# Substitutions in a nanobody designed against Protein C10

The site considered here on Protein C10 from Lygus hesperus posed a problem of mixed chemistry. Its largely helical surface placed aliphatic and aromatic side chains beside arginines and glutamines, and covering such a surface means excluding water without stranding polar groups. All structures and binding effects below, however plausible, were computed rather than measured.

Target sequence: MMSDPSIFTPETARAALNAILEALEQEDNAVKINEAKVGAGNDMLKVMQYVFPLIVQVEMDVIKKFGFTDTREGIIQFTQLIVSLEKEDDIVADLHSQVRGYYLPPVTISNDMGL

Starting nanobody (VHH): QVQLQESGGGLVQAGGSLTLSCAVSGLTLYDYDIGWFRQAPGKEREFVAAIMTLPDFTYYTDSVKGRFTISRDNAKNTVFLQMNSLKPEDTAVYYCAAADPFDGFIIINPGKYSYWGQGTQVTVSS

Predicted complex (target, then binder):
Amino acid sequence: MMSDPSIFTPETARAALNAILEALEQEDNAVKINEAKVGAGNDMLKVMQYVFPLIVQVEMDVIKKFGFTDTREGIIQFTQLIVSLEKEDDIVADLHSQVRGYYLPPVTISNDMGL
Amino acid sequence: QVQLQESGGGLVQAGGSLTLSCAVSGLTLYDYDIGWFRQAPGKEREFVAAIMTLPDFTYYTDSVKGRFTISRDNAKNTVFLQMNSLKPEDTAVYYCAAADPFDGFIIINPGKYSYWGQGTQVTVSS
């Protein structure tokens, strides 16, 4: 454990989100993710079934380097902190939007996903 | 020890409403995906509705969209299925189930759910 996640700054959030994006773009991950996206097409159930778990696994592997557990509790805590910091930091918001873009359609009004 | 316990079933006339409850103990509701399934006599168990924690997402089988609403109350550790405009075809035993969201993100597949309730009977008469 490197640090207490409750002391999570916009600078650390930017670093974590950039590390996630870099990991998603690594050849091994990018191939698997692209194959899953092609197989799912526009079917949101298939995206949630086949694409989203690949993204979450990459996130979990990265966030443990930033003091979070690589568990569902850890990724939930991480995500909640990022959402809080989006309100204060436009770069955090932009980077998080890029991560979400791996499994959310770009034309969706994000307010509807808050259901 | 994880337990799921359904309640709220019963006999209702077509067009009526029922609210099913699923009280959960032995796990934190927010950490799991929760599904409702139903089984009519002589048929396989079929998916009805699910509520996921991450992403925050609900999904319904086509035959219940617009009539059924799944929701959760994390303080009570309870999931609800509000069933409106009931039809005789909705007659079944209704089960709630819980799945680890990282064991296969396949909310419609009953085989992915590790914990099941005992079921509650819903009967819709003409």

Residues were numbered sequentially along each chain, not by an antibody scheme. Each trial altered the binder and was compared with the incumbent, the best design up to that point.

## Trial 1: Phe57Met/Phe105Ile

Two aromatic residues, in CDR2 and CDR3, became nonaromatic. Their contacts were unknown because the starting design had no reliable pose. The sequence containing Phe57Met/Phe105Ile was predicted to bind about as tightly as the incumbent. Its placement remained uncertain, and it was set aside.

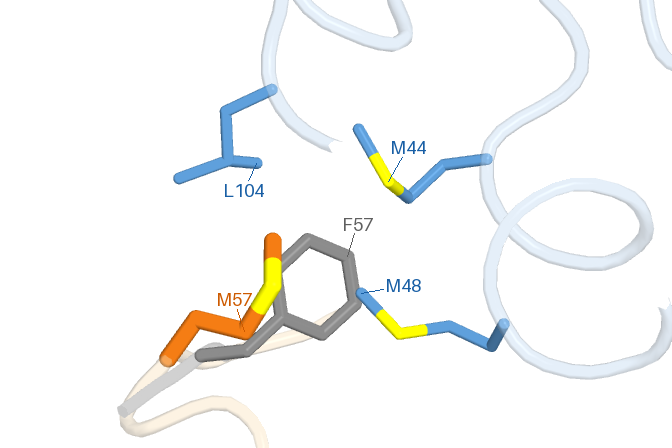
Phe57Met near target Met44, Met48 and Leu104, with the old binder laid onto the new pose; close-ups show old side chains in gray, new ones in orange and target residues in blue. Dashes in these pictures mark polar contacts in a single prediction; the text goes by what most predictions agree on, which may be fewer bonds.

## Trial 2: Phe57His/Ile108Lys

Two hydrophobic residues without assignable contacts, in CDR2 and CDR3, became polar. Predicted binding went down against the incumbent, again without a settled pose. Lost hydrophobic surface may have been responsible, but neither substitution could be singled out.

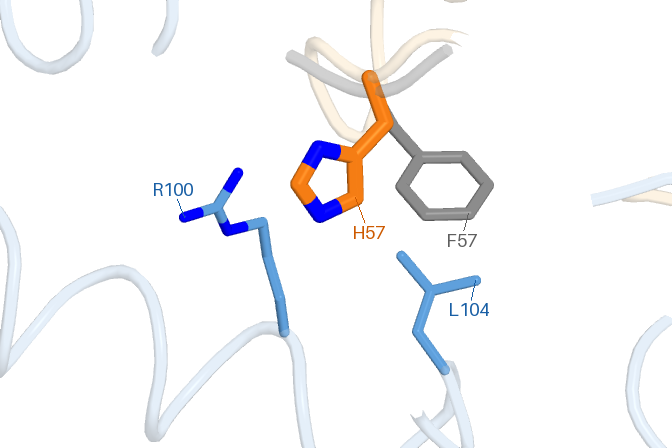
Phe57His near target Arg100 and Leu104, with the old binder laid onto the new pose.

## Trial 3: Tyr30Ile/Tyr32Trp

Two CDR1 tyrosines, whose partners were also unknown, gave way to a branched aliphatic group and a larger ring system. The computed binding call was essentially unchanged. No dependable pose emerged, and the starting design remained the incumbent.

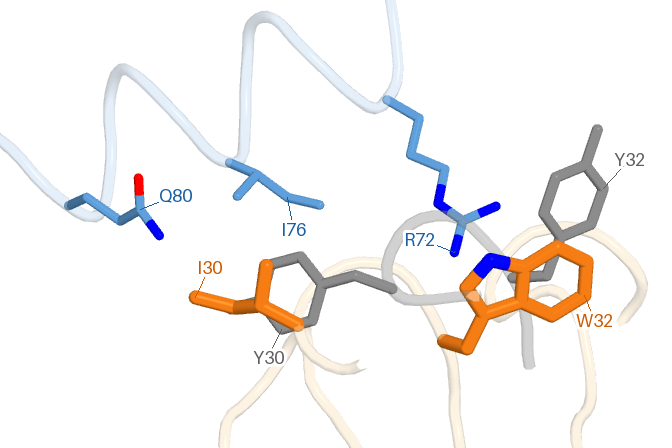
Tyr30Ile/Tyr32Trp near target Arg72, Ile76 and Gln80.

## Trial 4: Leu54Ile

CDR2 Leu54, with no established contacts, was exchanged for its isomer. The resulting sequence was predicted to bind more tightly and became the incumbent. A pose was now defined, with Ile54 resting against target Phe52, Ile76 and Thr79. Since size and hydrophobicity hardly changed, branching closer to the backbone probably improved the fit or restrained the loop.

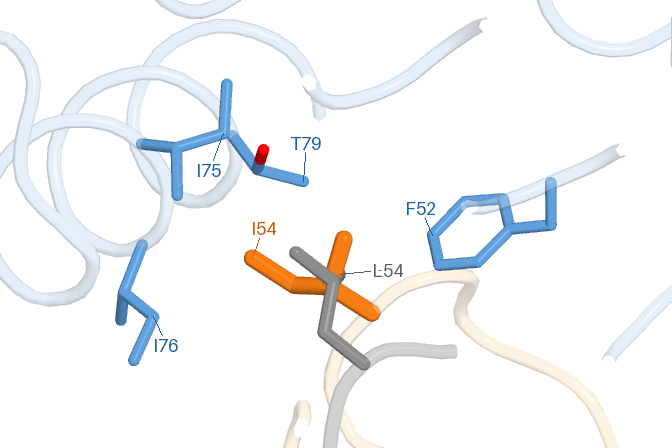
Leu54Ile near target Phe52, Ile75, Ile76 and Thr79.

## Trial 5: Pro55Tyr/Ile107Tyr

Tyrosines replaced CDR2 Pro55, which lay against target Met48, Phe52 and Tyr103, and CDR3 Ile107, which grazed target Leu45. Modelled binding fell sharply against the incumbent, and the pose became uncertain. Either large ring may have crowded the interface.

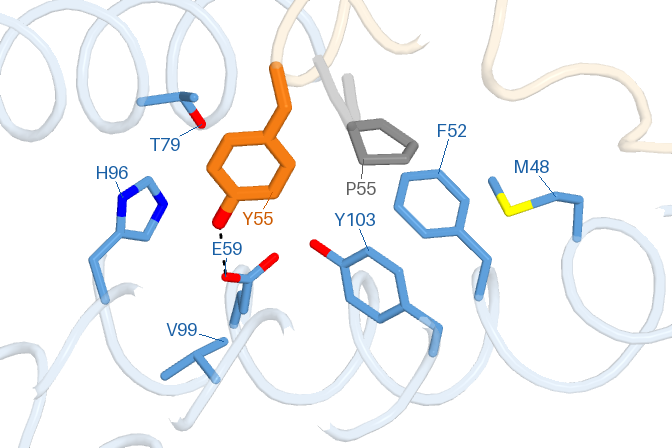
Pro55Tyr near target Met48, Phe52, Glu59, Thr79, His96, Val99 and Tyr103.

## Trial 6: Ile107Val

This substitution removed one carbon from Ile107, which only brushed target Leu45. The predicted binding call was weaker than the incumbent's, with no reliable pose. Isoleucine's extra reach may have mattered, although so light a contact hardly explained the loss.

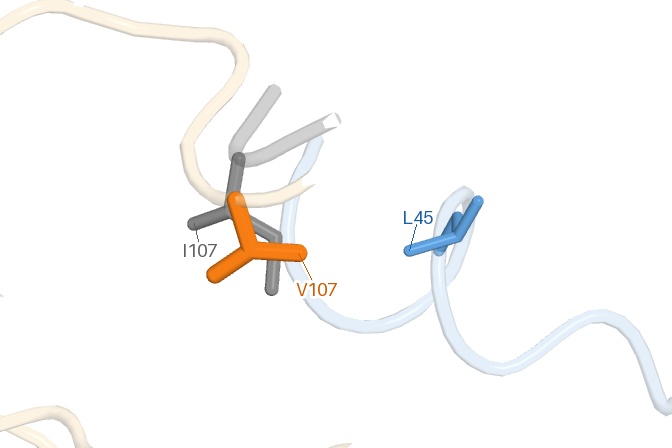
Ile107Val near target Leu45.

## Trial 7: Thr58Val

CDR2 Thr58, which had no persistent contact with the target, exchanged its hydroxyl for a methyl group. The sequence containing Thr58Val was expected to bind with about the same tightness and was not retained. Val58 just reached target Gly114, suggesting a peripheral position where the hydroxyl contributed little.

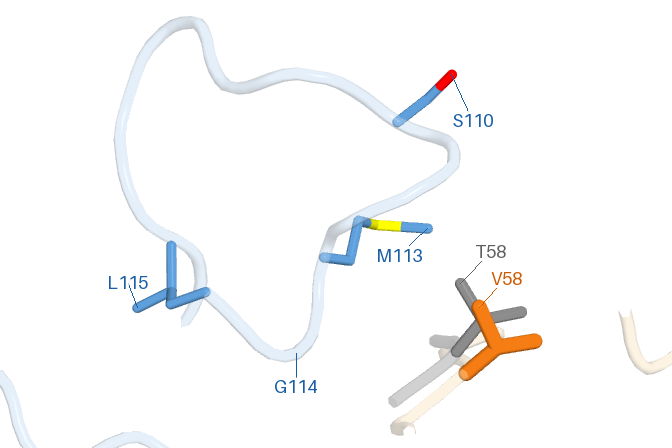
Thr58Val near target Ser110, Met113, Gly114 and Leu115.

## Trial 8: Tyr30Phe/Tyr59Gly

Tyr30, which contacted target Ile76 and Gln80, lost its hydroxyl, while CDR2 Tyr59, which rested on target Leu45, lost its side chain. Predicted binding stayed roughly flat, and the incumbent was kept.

Phe30 held no lasting contact, Gly59 only skimmed target Leu45, and the binder shifted. Binder Phe47, Phe105 and Ile108 gained contacts with target Leu45, Val56 and Gln49, respectively. Binder Ile54 left target Phe52, binder Phe57 left target Leu104, and the salt bridge from binder Asp100 to target Arg72 broke. The gains apparently offset the losses.

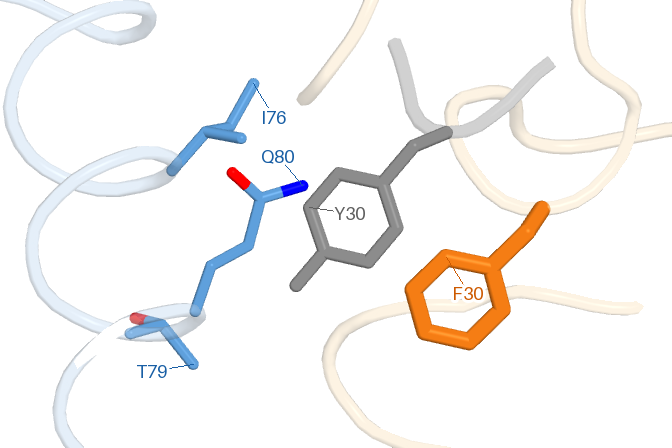
Tyr30Phe near target Ile76, Thr79 and Gln80.

## Trial 9: Tyr30Gln/Phe102Tyr

Glutamine replaced Tyr30 beside target Ile76 and Gln80, and a hydroxyl was added to CDR3 Phe102, which nestled among target Phe52, Val56, Arg72 and Ile75. The computed binding call weakened, and the binder could no longer be placed reliably. Burying a hydroxyl in mostly apolar surroundings may have been costly, but a contribution from Gln30 could not be excluded.

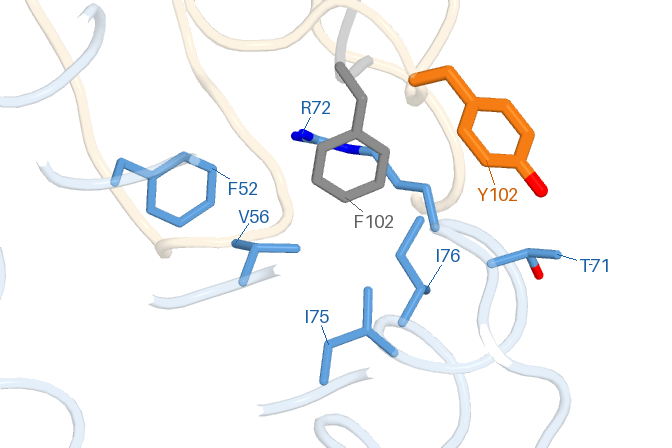
Phe102Tyr near target Phe52, Val56, Thr71, Arg72, Ile75 and Ile76.

## Trial 10: Tyr59Gln

A flexible amide replaced the Tyr59 ring that lay against target Leu45. This sequence was predicted to bind far more loosely than the incumbent and lacked a settled pose. An amide would be a poor partner for leucine. Ring loss alone seemed an incomplete explanation, since glycine had been tolerated here alongside Tyr30Phe in a shifted pose.

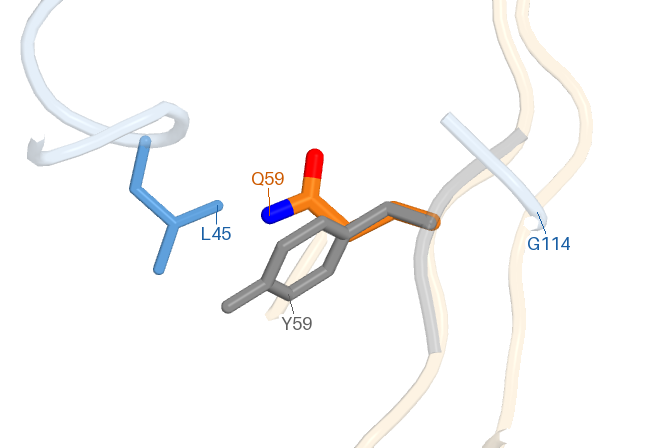
Tyr59Gln near target Leu45 and Gly114, with the variant laid onto the earlier design's pose.

## Trial 11: Tyr59Arg/Asp100Leu

Arginine replaced Tyr59 next to target Leu45, and leucine replaced CDR3 Asp100, the salt-bridge partner of target Arg72. Modelled binding dropped steeply, leaving no trustworthy pose. A charge beside leucine and the removal of an ion pair were both plausible causes, and the trial did not separate them.

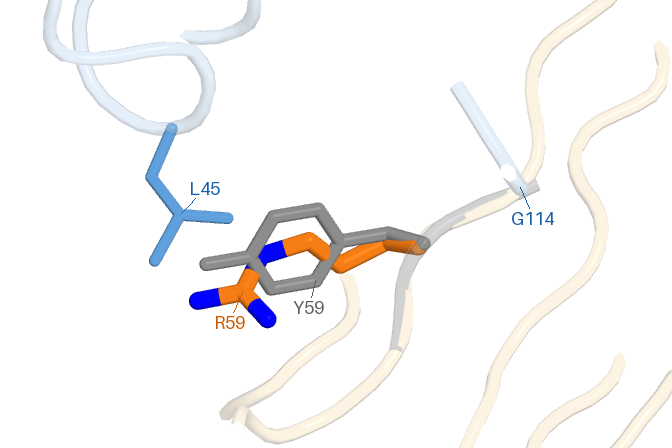
Tyr59Arg near target Leu45 and Gly114, with the variant laid onto the earlier design's pose.

## Trial 12: Asp103Ser

CDR3 Asp103, in only glancing contact with target Arg72, became a small neutral residue. The predicted binding call was weaker than the incumbent's, and the pose was unresolved. The contact offered little explanation, although the carboxylate may have attracted the arginine at a distance or supported the loop's shape.

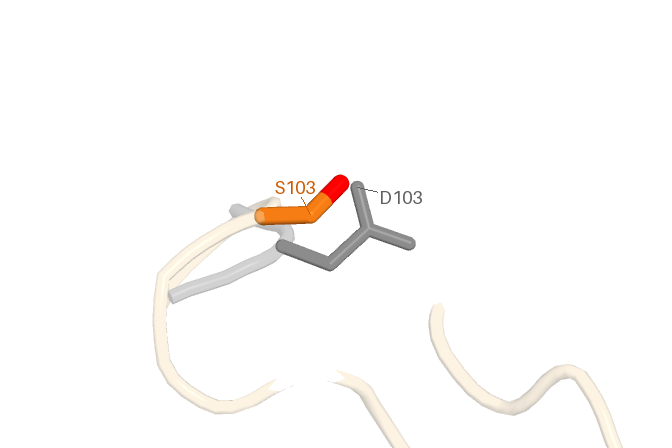
Asp103Ser, with no target residue close enough to be drawn.

## Trial 13: Tyr59Phe

This substitution removed only the hydroxyl from the Tyr59 ring adjoining target Leu45. The sequence containing it was expected to bind more loosely and had no dependable pose. Hydrophobicity alone therefore seemed insufficient here, though no hydrogen bond to the target had been identified that would explain the preference for tyrosine.

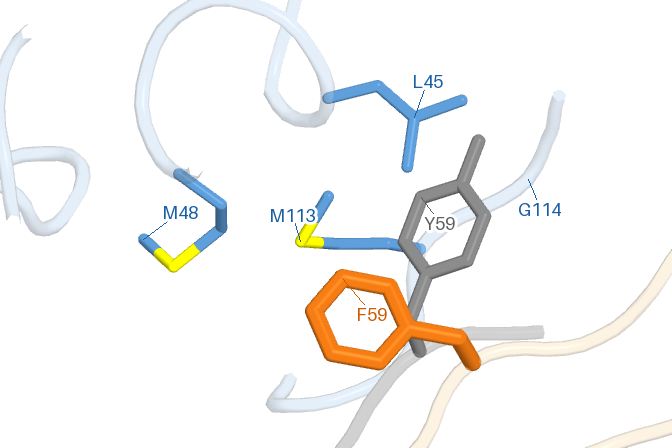
Tyr59Phe near target Leu45, Met48, Met113 and Gly114.

## Trial 14: Pro55Ile/Thr58Phe

Larger hydrophobic residues replaced Pro55, which touched target Met48, Phe52 and Tyr103, and Thr58, which had no steady partner. Computed binding declined against the incumbent, and the placement became unclear. Branching at position 55 or bulk at position 58 may have disturbed CDR2.

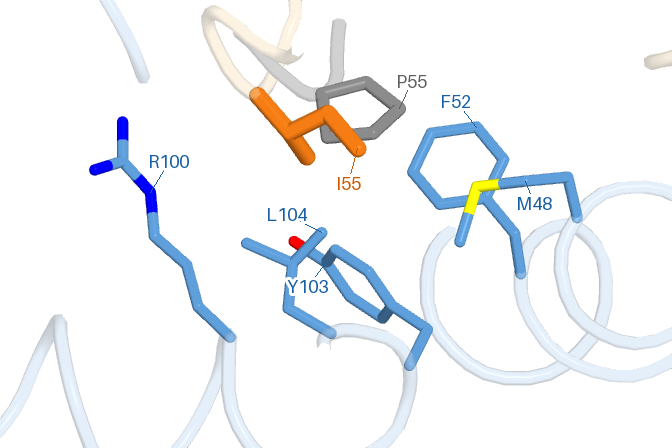
Pro55Ile near target Met48, Phe52, Arg100, Tyr103 and Leu104.

## Trial 15: Pro55Met

A flexible, unbranched side chain replaced Pro55 against target Met48, Phe52 and Tyr103. The predicted binding call was about level with the incumbent, which was retained.

In a shifted pose, binder Met55 contacted target Phe52, Ile55, Val56 and Tyr103. Binder Met52 reached target Phe52, and binder Asp56 formed a salt bridge with target Arg100. However, binder Ile54 traded target Phe52, Ile76 and Thr79 for target Val56. A longer side chain thus appeared to fit, but at the expense of its neighbor's packing.

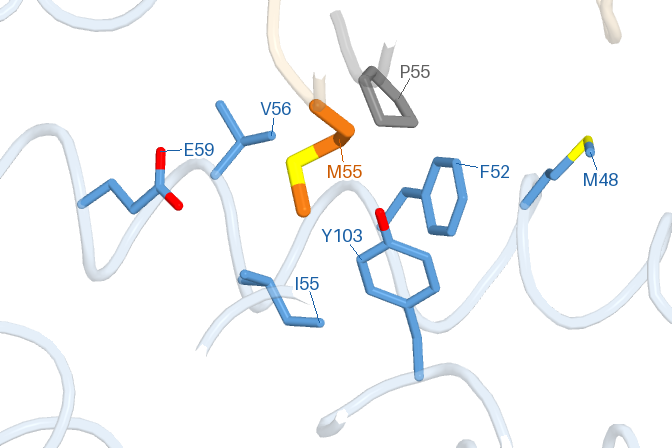
Pro55Met near target Met48, Phe52, Ile55, Val56, Glu59 and Tyr103.

## Trial 16: Pro55Ala/Pro101Ile

Two prolines were replaced: Pro55, which contacted target Met48, Phe52 and Tyr103, and CDR3 Pro101, which made a backbone hydrogen bond to target Arg72. The sequence containing Pro55Ala/Pro101Ile was predicted to bind much more tightly and became the incumbent.

Ala55 still touched target Phe52 and Tyr103, while Ile101 lay against target Arg72 and Ile76. As the pose shifted, binder Met52 met target Phe52, and backbone hydrogen bonds linked binder Asp31 to target Arg72 and binder Ile54 to target Arg100. Binder Phe102 and Phe105 lost their respective contacts with target Phe52 and Pro53. Releasing proline's backbone constraints and adding apolar surface at position 101 may have let the loops seat better, but neither substitution was tested alone.

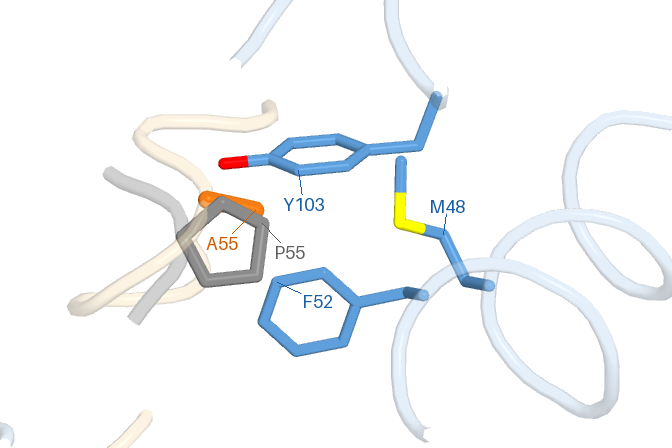
Pro55Ala near target Met48, Phe52 and Tyr103.

## Trial 17: Tyr59Ile/Ile108Trp

Tyr59 and Ile108, which both rested on target Leu45, exchanged aromatic and aliphatic character. Modelled binding fell far below the incumbent's, and no reliable pose remained. Both replacements were hydrophobic, so a poor shape match around that leucine, from either or both, was a likely cause.

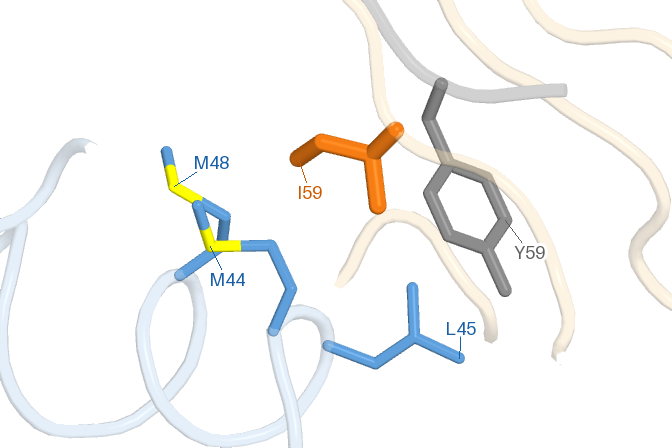
Tyr59Ile near target Met44, Leu45 and Met48.

## The design carrying Leu54Ile/Pro55Ala/Pro101Ile

The best design overall was that of trial 16, which also carried the substitution from trial 4. It was predicted to bind far better than the starting nanobody, although its interface was modelled with only moderate confidence.

Final nanobody: QVQLQESGGGLVQAGGSLTLSCAVSGLTLYDYDIGWFRQAPGKEREFVAAIMTIADFTYYTDSVKGRFTISRDNAKNTVFLQMNSLKPEDTAVYYCAAADIFDGFIIINPGKYSYWGQGTQVTVSS

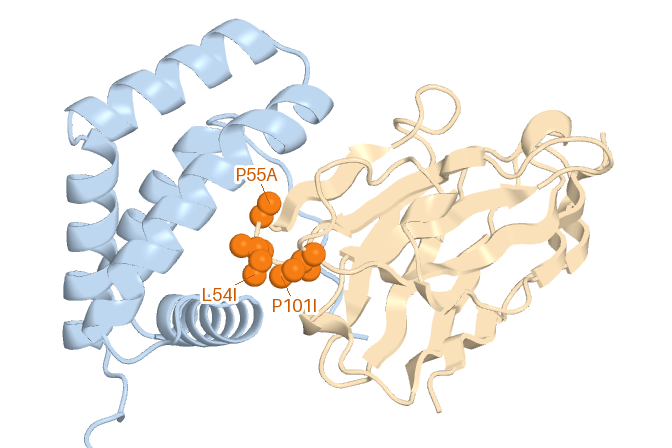
The whole final complex, with the target in pale blue, the binder in pale orange and side chains that differ from the start as orange spheres.

The predictions favored closely fitted apolar side chains across the target's helices. In CDR2, binder Met52, Ile54 and Ala55 surrounded target Phe52, with isoleucine preferred to leucine at position 54, and binder Phe57 covered target Met44, Met48 and Leu104. In CDR3, Phe102 met target Val56, Met60, Arg72 and Ile75. Binder Tyr30 and Ile101 flanked target Ile76, while binder Tyr59, Ile107 and Ile108 converged on target Leu45. Alanine at 55 and isoleucine at 101 were supported only as a pair.

The favored polar contacts centered on two target arginines. Arg72 formed a salt bridge with binder Asp100 and a backbone hydrogen bond with binder Asp31, and Arg100 formed a backbone hydrogen bond with binder Ile54.

On the binder, the predictions argued against glutamine or phenylalanine at 59, valine at 107 and serine at 103. Paired substitutions suggested, less firmly, avoiding new polar groups at hydrophobic contacts, loss of the Asp100 charge, and larger rings at 55, 107 or 108.